A tyrosine stood out on the largely helical binding site of the target, a ribosomal protein eL8/eL30/eS12/Gadd45 domain-containing protein from stony corals (Scleractinia). Around it lay alanines, larger aliphatic residues and several acidic side chains.

Target sequence: MTQETIENETDEFCRENMGDMVHRLKIRWALQEVLNQAQINGHLVCGVHDAANELAVDLDTIGLCVLVENPRADAGIQVHCRLIEAYCWECAIPVIKVNNSCKLSEMTKHHMMLREPLHCVLVKNLSSDVESVSTLLQFARHSPAPLLKIT

The binder was an antibody Fv with a heavy chain (HC) and a light chain (LC).

Starting design: VH: QVQLVQSGAEVKKPGASVKVSCKASGYTSIADPVNWVRQAPGQGLEWMGWILPIFGITNYAQKVQGRVTMTADTSTSTAYMDLRSLRSDDTAVYYCARDDRPLSGGRSRAMDVWGQGTTVTVSS VL: DIVMTQTPLSLSVTPGQPASISCKSSQSLLRSTGKTLLYWYLQKPGQPPQLLIYEASNRFSGVPDRFSGSGSGTDFTLKISRVEAEDVGIYYCMQDYTSPHTFGQGTKVEIK

Backbone model:
Amino acid sequence: MTQETIENETDEFCRENMGDMVHRLKIRWALQEVLNQAQINGHLVCGVHDAANELAVDLDTIGLCVLVENPRADAGIQVHCRLIEAYCWECAIPVIKVNNSCKLSEMTKHHMMLREPLHCVLVKNLSSDVESVSTLLQFARHSPAPLLKIT
Amino acid sequence: QVQLVQSGAEVKKPGASVKVSCKASGYTSIADPVNWVRQAPGQGLEWMGWILPIFGITNYAQKVQGRVTMTADTSTSTAYMDLRSLRSDDTAVYYCARDDRPLSGGRSRAMDVWGQGTTVTVSS
Amino acid sequence: DIVMTQTPLSLSVTPGQPASISCKSSQSLLRSTGKTLLYWYLQKPGQPPQLLIYEASNRFSGVPDRFSGSGSGTDFTLKISRVEAEDVGIYYCMQDYTSPHTFGQGTKVEIK
């Protein structure tokens, strides 16, 4: 194995990781834009209990579910999140998982009220004509639900 | 195809309670609420409420709020409606109903499958 | 509560003739999603109700072409292009826009 061969393999690996990183940042920005607009329009449902209730009573308006994947969360929260994900799957509601409840609270301005960790957000009344919405929905169409790392 | 089979007819006195069962045979979605609708003799249909079994969430019509409890046992695919403090105007046929088919989009809540009905007669 | 008003309450039809049933809601049934949450049911004698039309205009699976639903906002119509003997019973409109979900009074359709 020559030095040049080793360097070429390293360069290709870096280029693949950089492209993946750029794509994830685009998704993260789209998520921020969608959450901002939903918050302004009063279309956010925050918290596992309020989310379950809204799914139950106003299902046809729910366009996206954002769940925090946190294995250290309270057992009751983890159970509710698993049930919400299963329900969304049955109802063909896109799900995105994120890794940081505090950052999600900031993105939804939820932290300004109670400063409690946020584990679930539903977004109502999405329009697929909006580019950021289309970007998120294409990202979220996978099974299992994709994880988006946010800082 | 899903079928809903309800428990048999009941005759009750005012002040008693009745519990009607609704058993699903065949595939049922966890996303489908179970509705309860009643029909007094010679009258129209009156929605009483629904239960969504996956979350255990109920939604009751105000007319029966406080007197009704809807439950479900997912292991037996059976929903229950318990109506307490019965009055003579609770005499009716009680139906369970649910959406067995995801329509285009997977989110319709049309009541497309109905049980056969359970006659409850409340008389002194 | 959303009040659903049906007219006529009774209808006598010669076989093969058309029938038309009106349903008016006390408020719009149009959701921001563009869906109109209005449903039509038929209750044949001695049977539970059966779904005919969902979301104002969509025929449920297995429902004959002679049944059609139309309307928007607060005014809805069920039409039967040619009434057959099997079509006798009581027709109900129902709204699923908000709780409590409410039915019209019913329209009894009979054959002359």

Residues were numbered sequentially along each chain, not by an antibody convention. All structures and effects on binding came from computation, and none was measured. Each mutant was made from and compared with the reference, the best design up to that point, beginning with the starting design.

## HC R109F

HC Arg109, in CDR-H3, hydrogen-bonded to the backbone of target Leu55 and Ala56. The prediction was that R109F greatly weakened binding, and arginine was kept. The mutant could not be placed on the target with confidence. Phenylalanine has no side-chain hydrogen-bond donor, so the loss of polar anchoring was a likely cause.

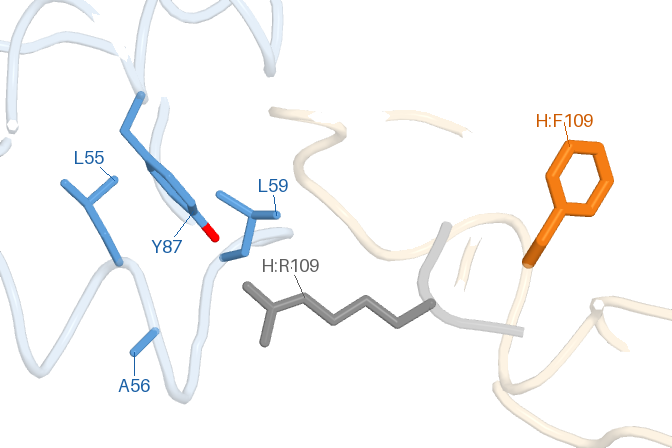
HC R109F laid onto the reference pose, with the old side chain in gray, the new one in orange, and target Leu55, Ala56, Leu59 and Tyr87 in blue. Here and below, any dashes link polar atoms that lie close in one sampled model; a bond that most other predictions lack is treated as absent in the text.

## HC L52V

HC Leu52, in CDR-H2, rested against target Ala56 and Tyr87. Swapping in valine left the antibody a far weaker predicted binder, and the reference stood. No reliable binding geometry emerged. Valine is shorter and branches nearer the backbone, so it may have failed to span the space between these target residues.

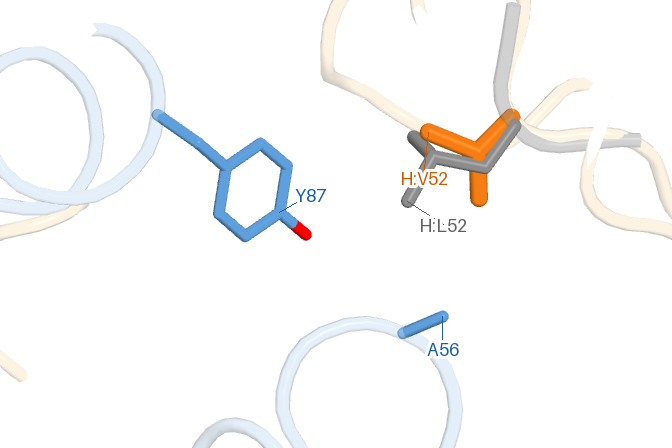
HC L52V overlaid on the reference pose, beside target Ala56 and Tyr87.

## LC S32D

LC Ser32, in CDR-L1, formed a hydrogen bond with target Asn125. When S32D was introduced into the reference, predicted binding held roughly steady, and the substitution was not adopted. The aspartate found no lasting partner on the target, which suggested that the serine's hydrogen bond had contributed little.

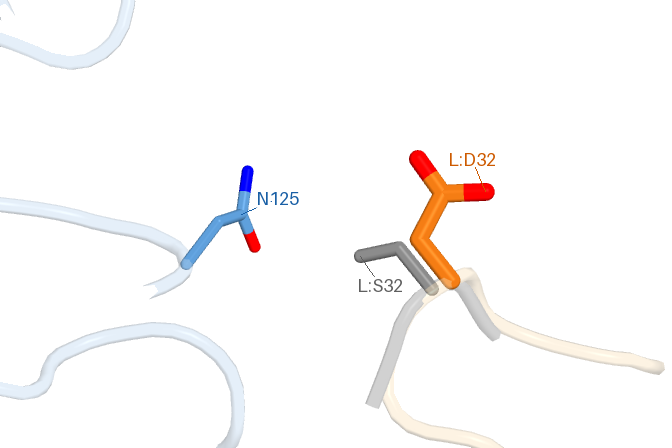
LC S32D beside target Asn125.

## HC R109W

Tryptophan replaced HC Arg109, the hydrogen-bond donor to the backbone of target Leu55 and Ala56. According to the model, R109W severely weakened the interface, and it was discarded. The structure of the complex became uncertain. Tryptophan does carry a donor, but its rigid, neutral ring probably could not stand in for a flexible, charged side chain.

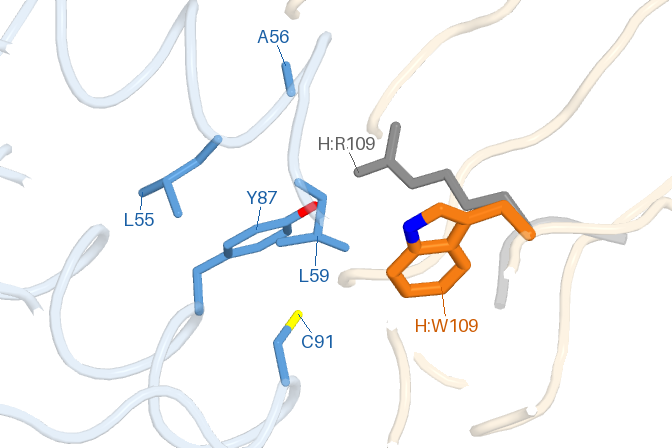
HC R109W laid onto the reference pose, among target Leu55, Ala56, Leu59, Tyr87 and Cys91.

## HC L52Y

L52Y put an aromatic ring where HC Leu52 met target Ala56 and Tyr87. For this substitution, the model expected binding to fall steeply, so leucine stayed. The mutant had no well-defined placement on the target. With a smaller and a larger residue both disfavored, the position appeared to require a particular shape.

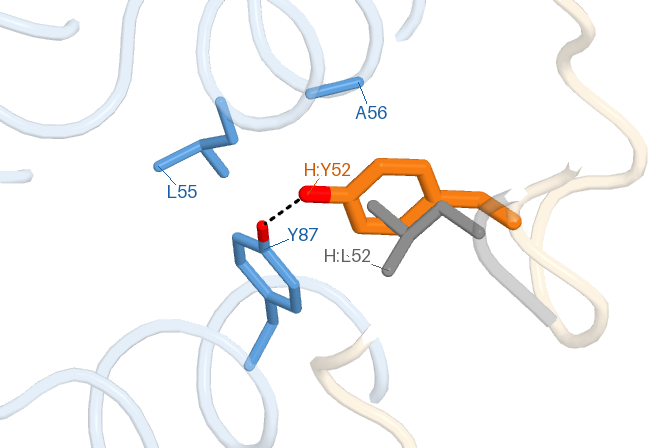
HC L52Y with target Leu55, Ala56 and Tyr87.

## HC D32Y

HC Asp32, in CDR-H1, had no consistent contact with the target. The model suggested that D32Y left affinity higher than before, and this mutant became the reference.

The tyrosine only grazed target Glu90. Elsewhere, HC Ile57 gained contact with target Asn53, while HC Ile30 lost its packing against target Ala86 and Glu90. These contacts did not clearly explain the gain. Removing a negative charge near an acidic surface may have helped, as may a shift in the loop.

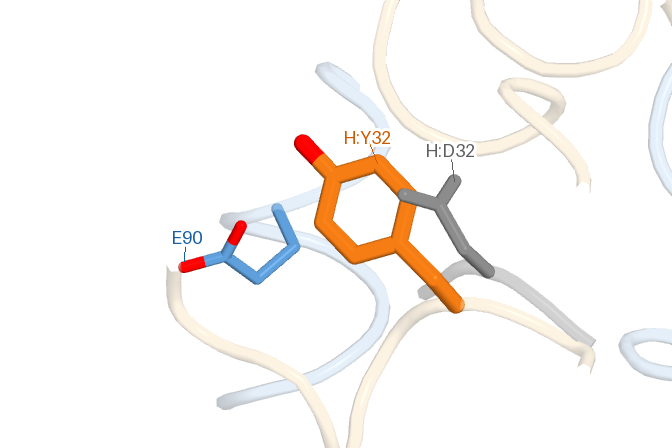
HC D32Y near target Glu90.

## HC I57P

In the new reference, HC Ile57 of CDR-H2 lay against target Ala52, Asn53 and Ala56. I57P was predicted to weaken binding sharply and was set aside. No trustworthy arrangement of the complex was found. Proline restricts the backbone and lacks an amide hydrogen, so it may have distorted the loop as well as removing the isoleucine's packing.

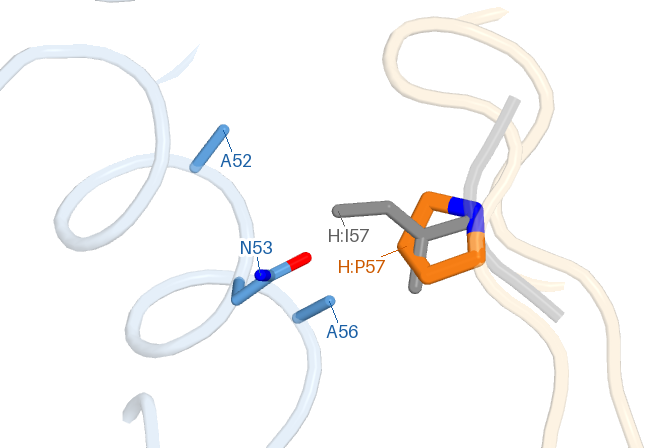
HC I57P with target Ala52, Asn53 and Ala56.

## HC I54L

HC Ile54, also in CDR-H2, touched target Leu83 and Tyr87. Exchanging it for leucine gave a much weaker binder in the model, and isoleucine was retained. The leucine still reached Tyr87 but not Leu83, and neighboring HC Phe55 lost contact with target Leu55. Merely moving a side-chain branch apparently loosened the packing beyond the substituted position.

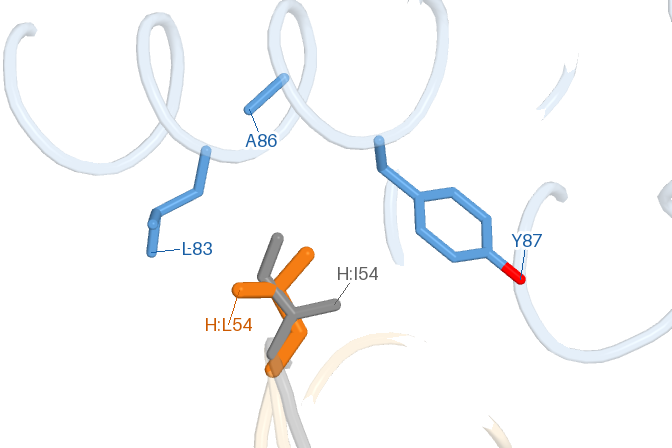
HC I54L with target Leu83, Ala86 and Tyr87.

## HC L52M

Methionine took the place of HC Leu52 against target Ala56 and Tyr87. When L52M entered the reference, computed binding declined steeply, and the mutant was dropped. Methionine kept both partners, and HC Arg109 even gained a hydrogen bond to the backbone of target Val57, so the contacts did not account for the loss. Perhaps the flexible, unbranched chain filled the space less snugly.

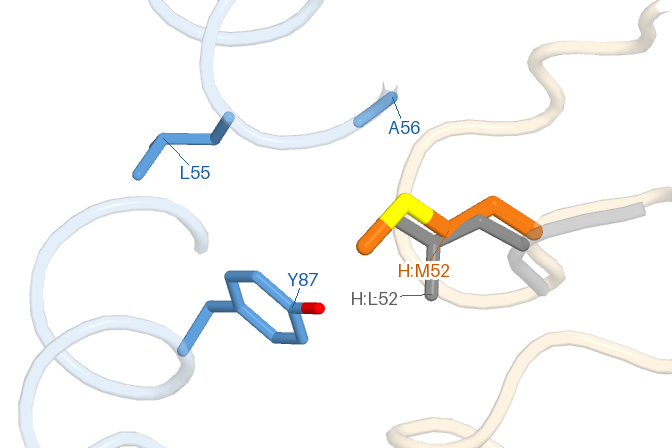
HC L52M beside target Leu55, Ala56 and Tyr87.

## HC W50V

HC Trp50, in CDR-H2, covered target Ala56 and Val57. The model indicated that W50V greatly weakened the interface, so tryptophan remained. How the mutant would sit on the target was unclear. Valine preserved the hydrophobic character but probably lacked the reach and surface area of the indole ring.

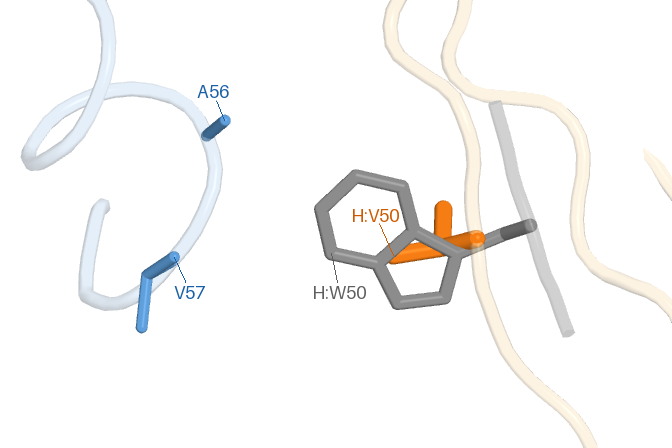
HC W50V with target Ala56 and Val57.

## LC T33Q

LC Thr33, in CDR-L1, leaned on target Asp60 in the reference. For T33Q, the model expected binding to stay about level, and threonine was kept. The longer glutamine made no persistent contact with the target, implying that packing at this position mattered little.

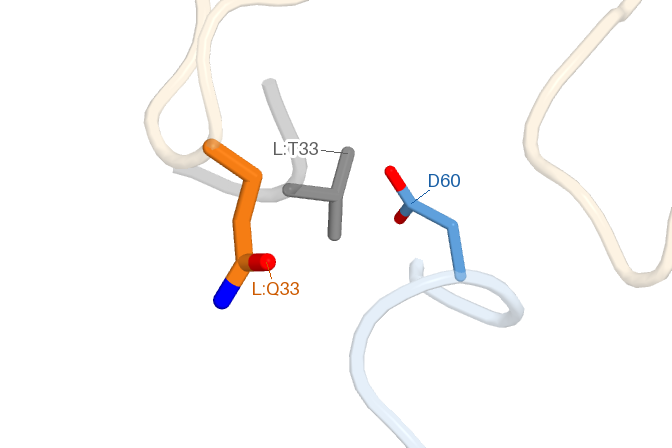
LC T33Q near target Asp60.

## HC A31L

HC Ala31, in CDR-H1, sat against target Tyr87 and Glu90. The model suggested that A31L left affinity about where it was, and the reference did not change. Leucine touched Glu90 but no longer Tyr87. There seemed to be room for a larger side chain, though no benefit from this one.

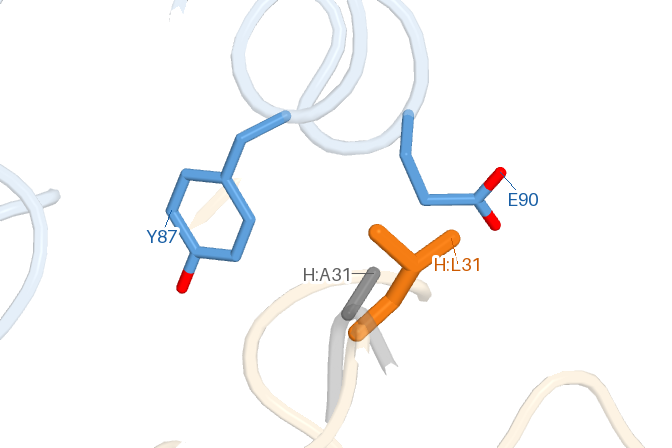
HC A31L with target Tyr87 and Glu90.

## HC F55Y

HC Phe55, in CDR-H2, nestled among target Ala52, Leu55, Leu83, Ile84 and Tyr87. The prediction for F55Y was far weaker binding, and phenylalanine was retained. The mutant yielded no dependable structure of the complex. Tyrosine adds only a hydroxyl, but in such nonpolar surroundings that group probably either clashed or shed its water without gaining a hydrogen-bond partner.

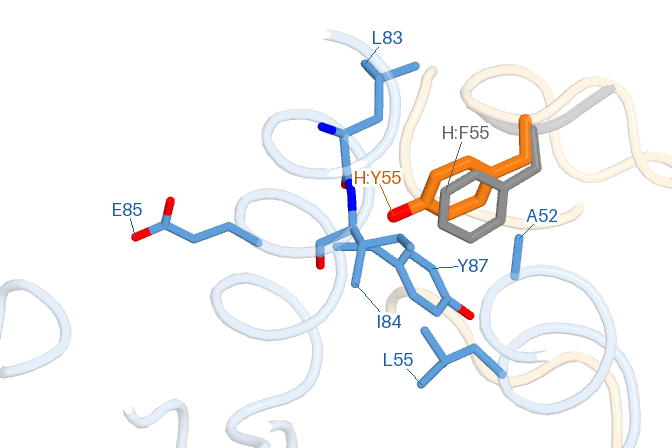
HC F55Y overlaid on the reference pose, among target Ala52, Leu55, Leu83, Ile84, Glu85 and Tyr87.

## HC R107A

HC Arg107, in CDR-H3, only brushed target Asp60 in the reference. Swapping in alanine left the antibody a weaker predicted binder, so arginine stayed. Alanine had no stable contact with the target. The loss of so faint a contact hardly explained the result, but arginine's positive charge may have attracted the acidic site from a distance.

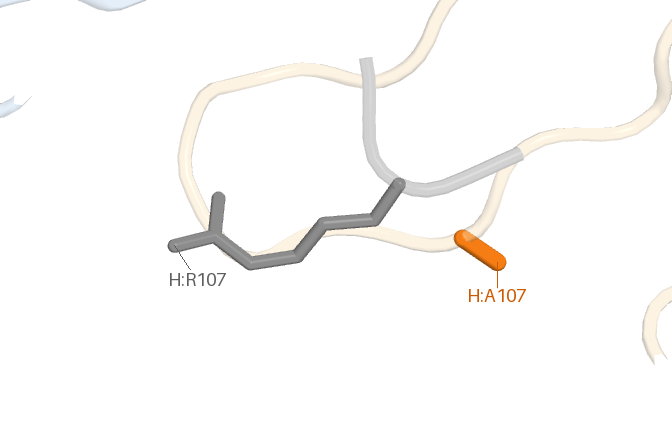
HC R107A, with the reference binder laid onto the mutant's pose.

## HC L52I

HC Leu52, the partner of target Ala56 and Tyr87, was changed to its isomer isoleucine. With L52I introduced, modelled binding declined sharply, and leucine was again kept. The antibody could not be positioned reliably. Since size and hydrophobicity were nearly unchanged, leucine's particular branching seemed to matter, an inference that also fitted valine, tyrosine and methionine.

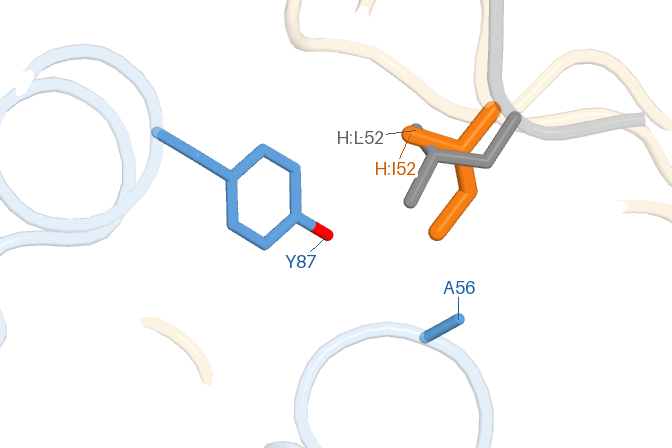
HC L52I beside target Ala56 and Tyr87.

## HC I57M

I57M placed an unbranched side chain where HC Ile57 touched target Ala52, Asn53 and Ala56. By the model's account, it weakened the interface severely, and it was not carried forward. Methionine held on to Ala52 and Asn53 but lost Ala56. As with proline, the likely problem included the loss of isoleucine's close fit against the helix.

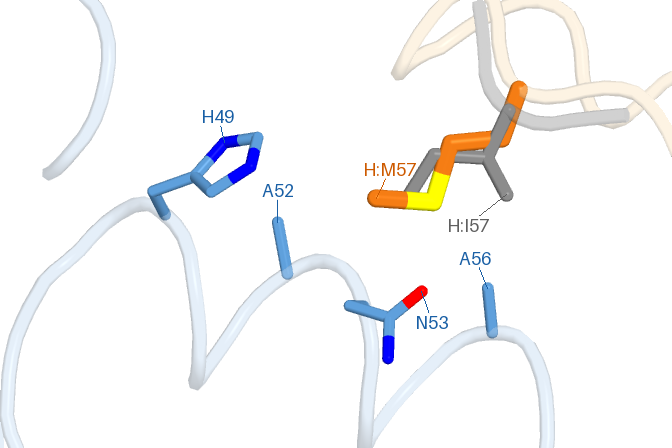
HC I57M with target His49, Ala52, Asn53 and Ala56.

## HC T28N

HC Thr28, in CDR-H1, rested against target Glu90. For T28N, the model expected binding to rise, and the mutant became the reference. Asparagine formed a hydrogen bond with Glu90 where threonine had only packed. Its amide carries a donor farther from the backbone, which probably suited the position of the glutamate.

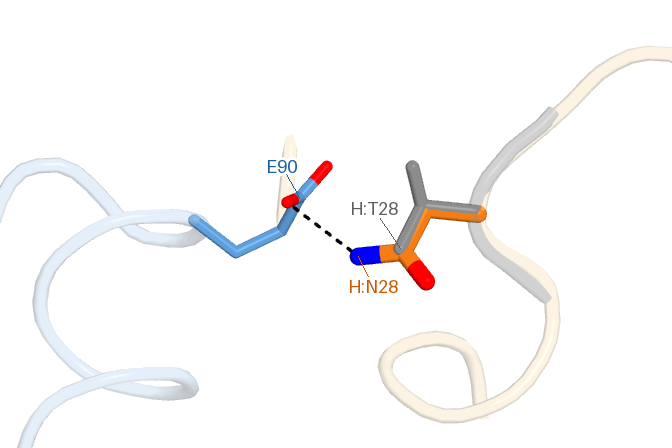
HC T28N beside target Glu90.

## The final design

The best design combined HC D32Y and HC T28N with an unchanged LC. It was predicted to bind far better than the starting design, and its interface was modelled with confidence.

Final design: VH: QVQLVQSGAEVKKPGASVKVSCKASGYNSIAYPVNWVRQAPGQGLEWMGWILPIFGITNYAQKVQGRVTMTADTSTSTAYMDLRSLRSDDTAVYYCARDDRPLSGGRSRAMDVWGQGTTVTVSS VL: DIVMTQTPLSLSVTPGQPASISCKSSQSLLRSTGKTLLYWYLQKPGQPPQLLIYEASNRFSGVPDRFSGSGSGTDFTLKISRVEAEDVGIYYCMQDYTSPHTFGQGTKVEIK

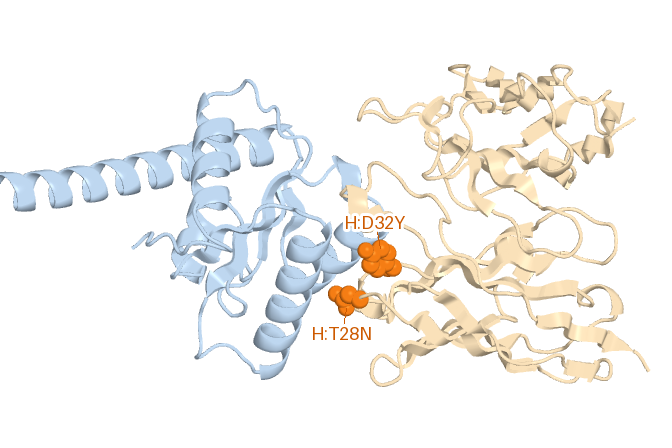
The whole final complex, with the target in pale blue, the binder in pale orange, and the side chains from HC T28N and D32Y as orange spheres.

## What the target wanted from a binder

The predictions favored a closely fitted hydrophobic CDR-H2 over the helical patch around target Ala56 and Tyr87. On the HC, this meant the broad ring of Trp50, the particular branching of Leu52, Ile54 and Ile57, and the hydroxyl-free ring of Phe55. Every substitution tried in this loop, however conservative, carried a large predicted cost.

Around that core, the predictions favored positive charges and hydrogen-bond donors facing the target's acidic residues. In the final model, LC Arg31 formed salt bridges with target Asp58 and Asp60, and HC Arg109, initially bonded to the target backbone, also paired with Asp60. HC Arg101 hydrogen-bonded to the backbone of target Ala56 and lay against Leu59, while HC Pro102 met target Cys91, although these two HC positions and LC Arg31 were never varied. Aromatic replacements for HC Arg109 and truncation of HC Arg107 were changes to avoid.

The room for predicted improvement lay in CDR-H1, near target Glu90, where the model preferred an amide donor at HC position 28 and tyrosine over aspartate at HC position 32. HC Ala31, LC Ser32 and LC Thr33 each tolerated the substitution tried, without gain. Overall, the predictions favored preserving the shape of the hydrophobic core, keeping the nearby arginines and tuning the polar edge.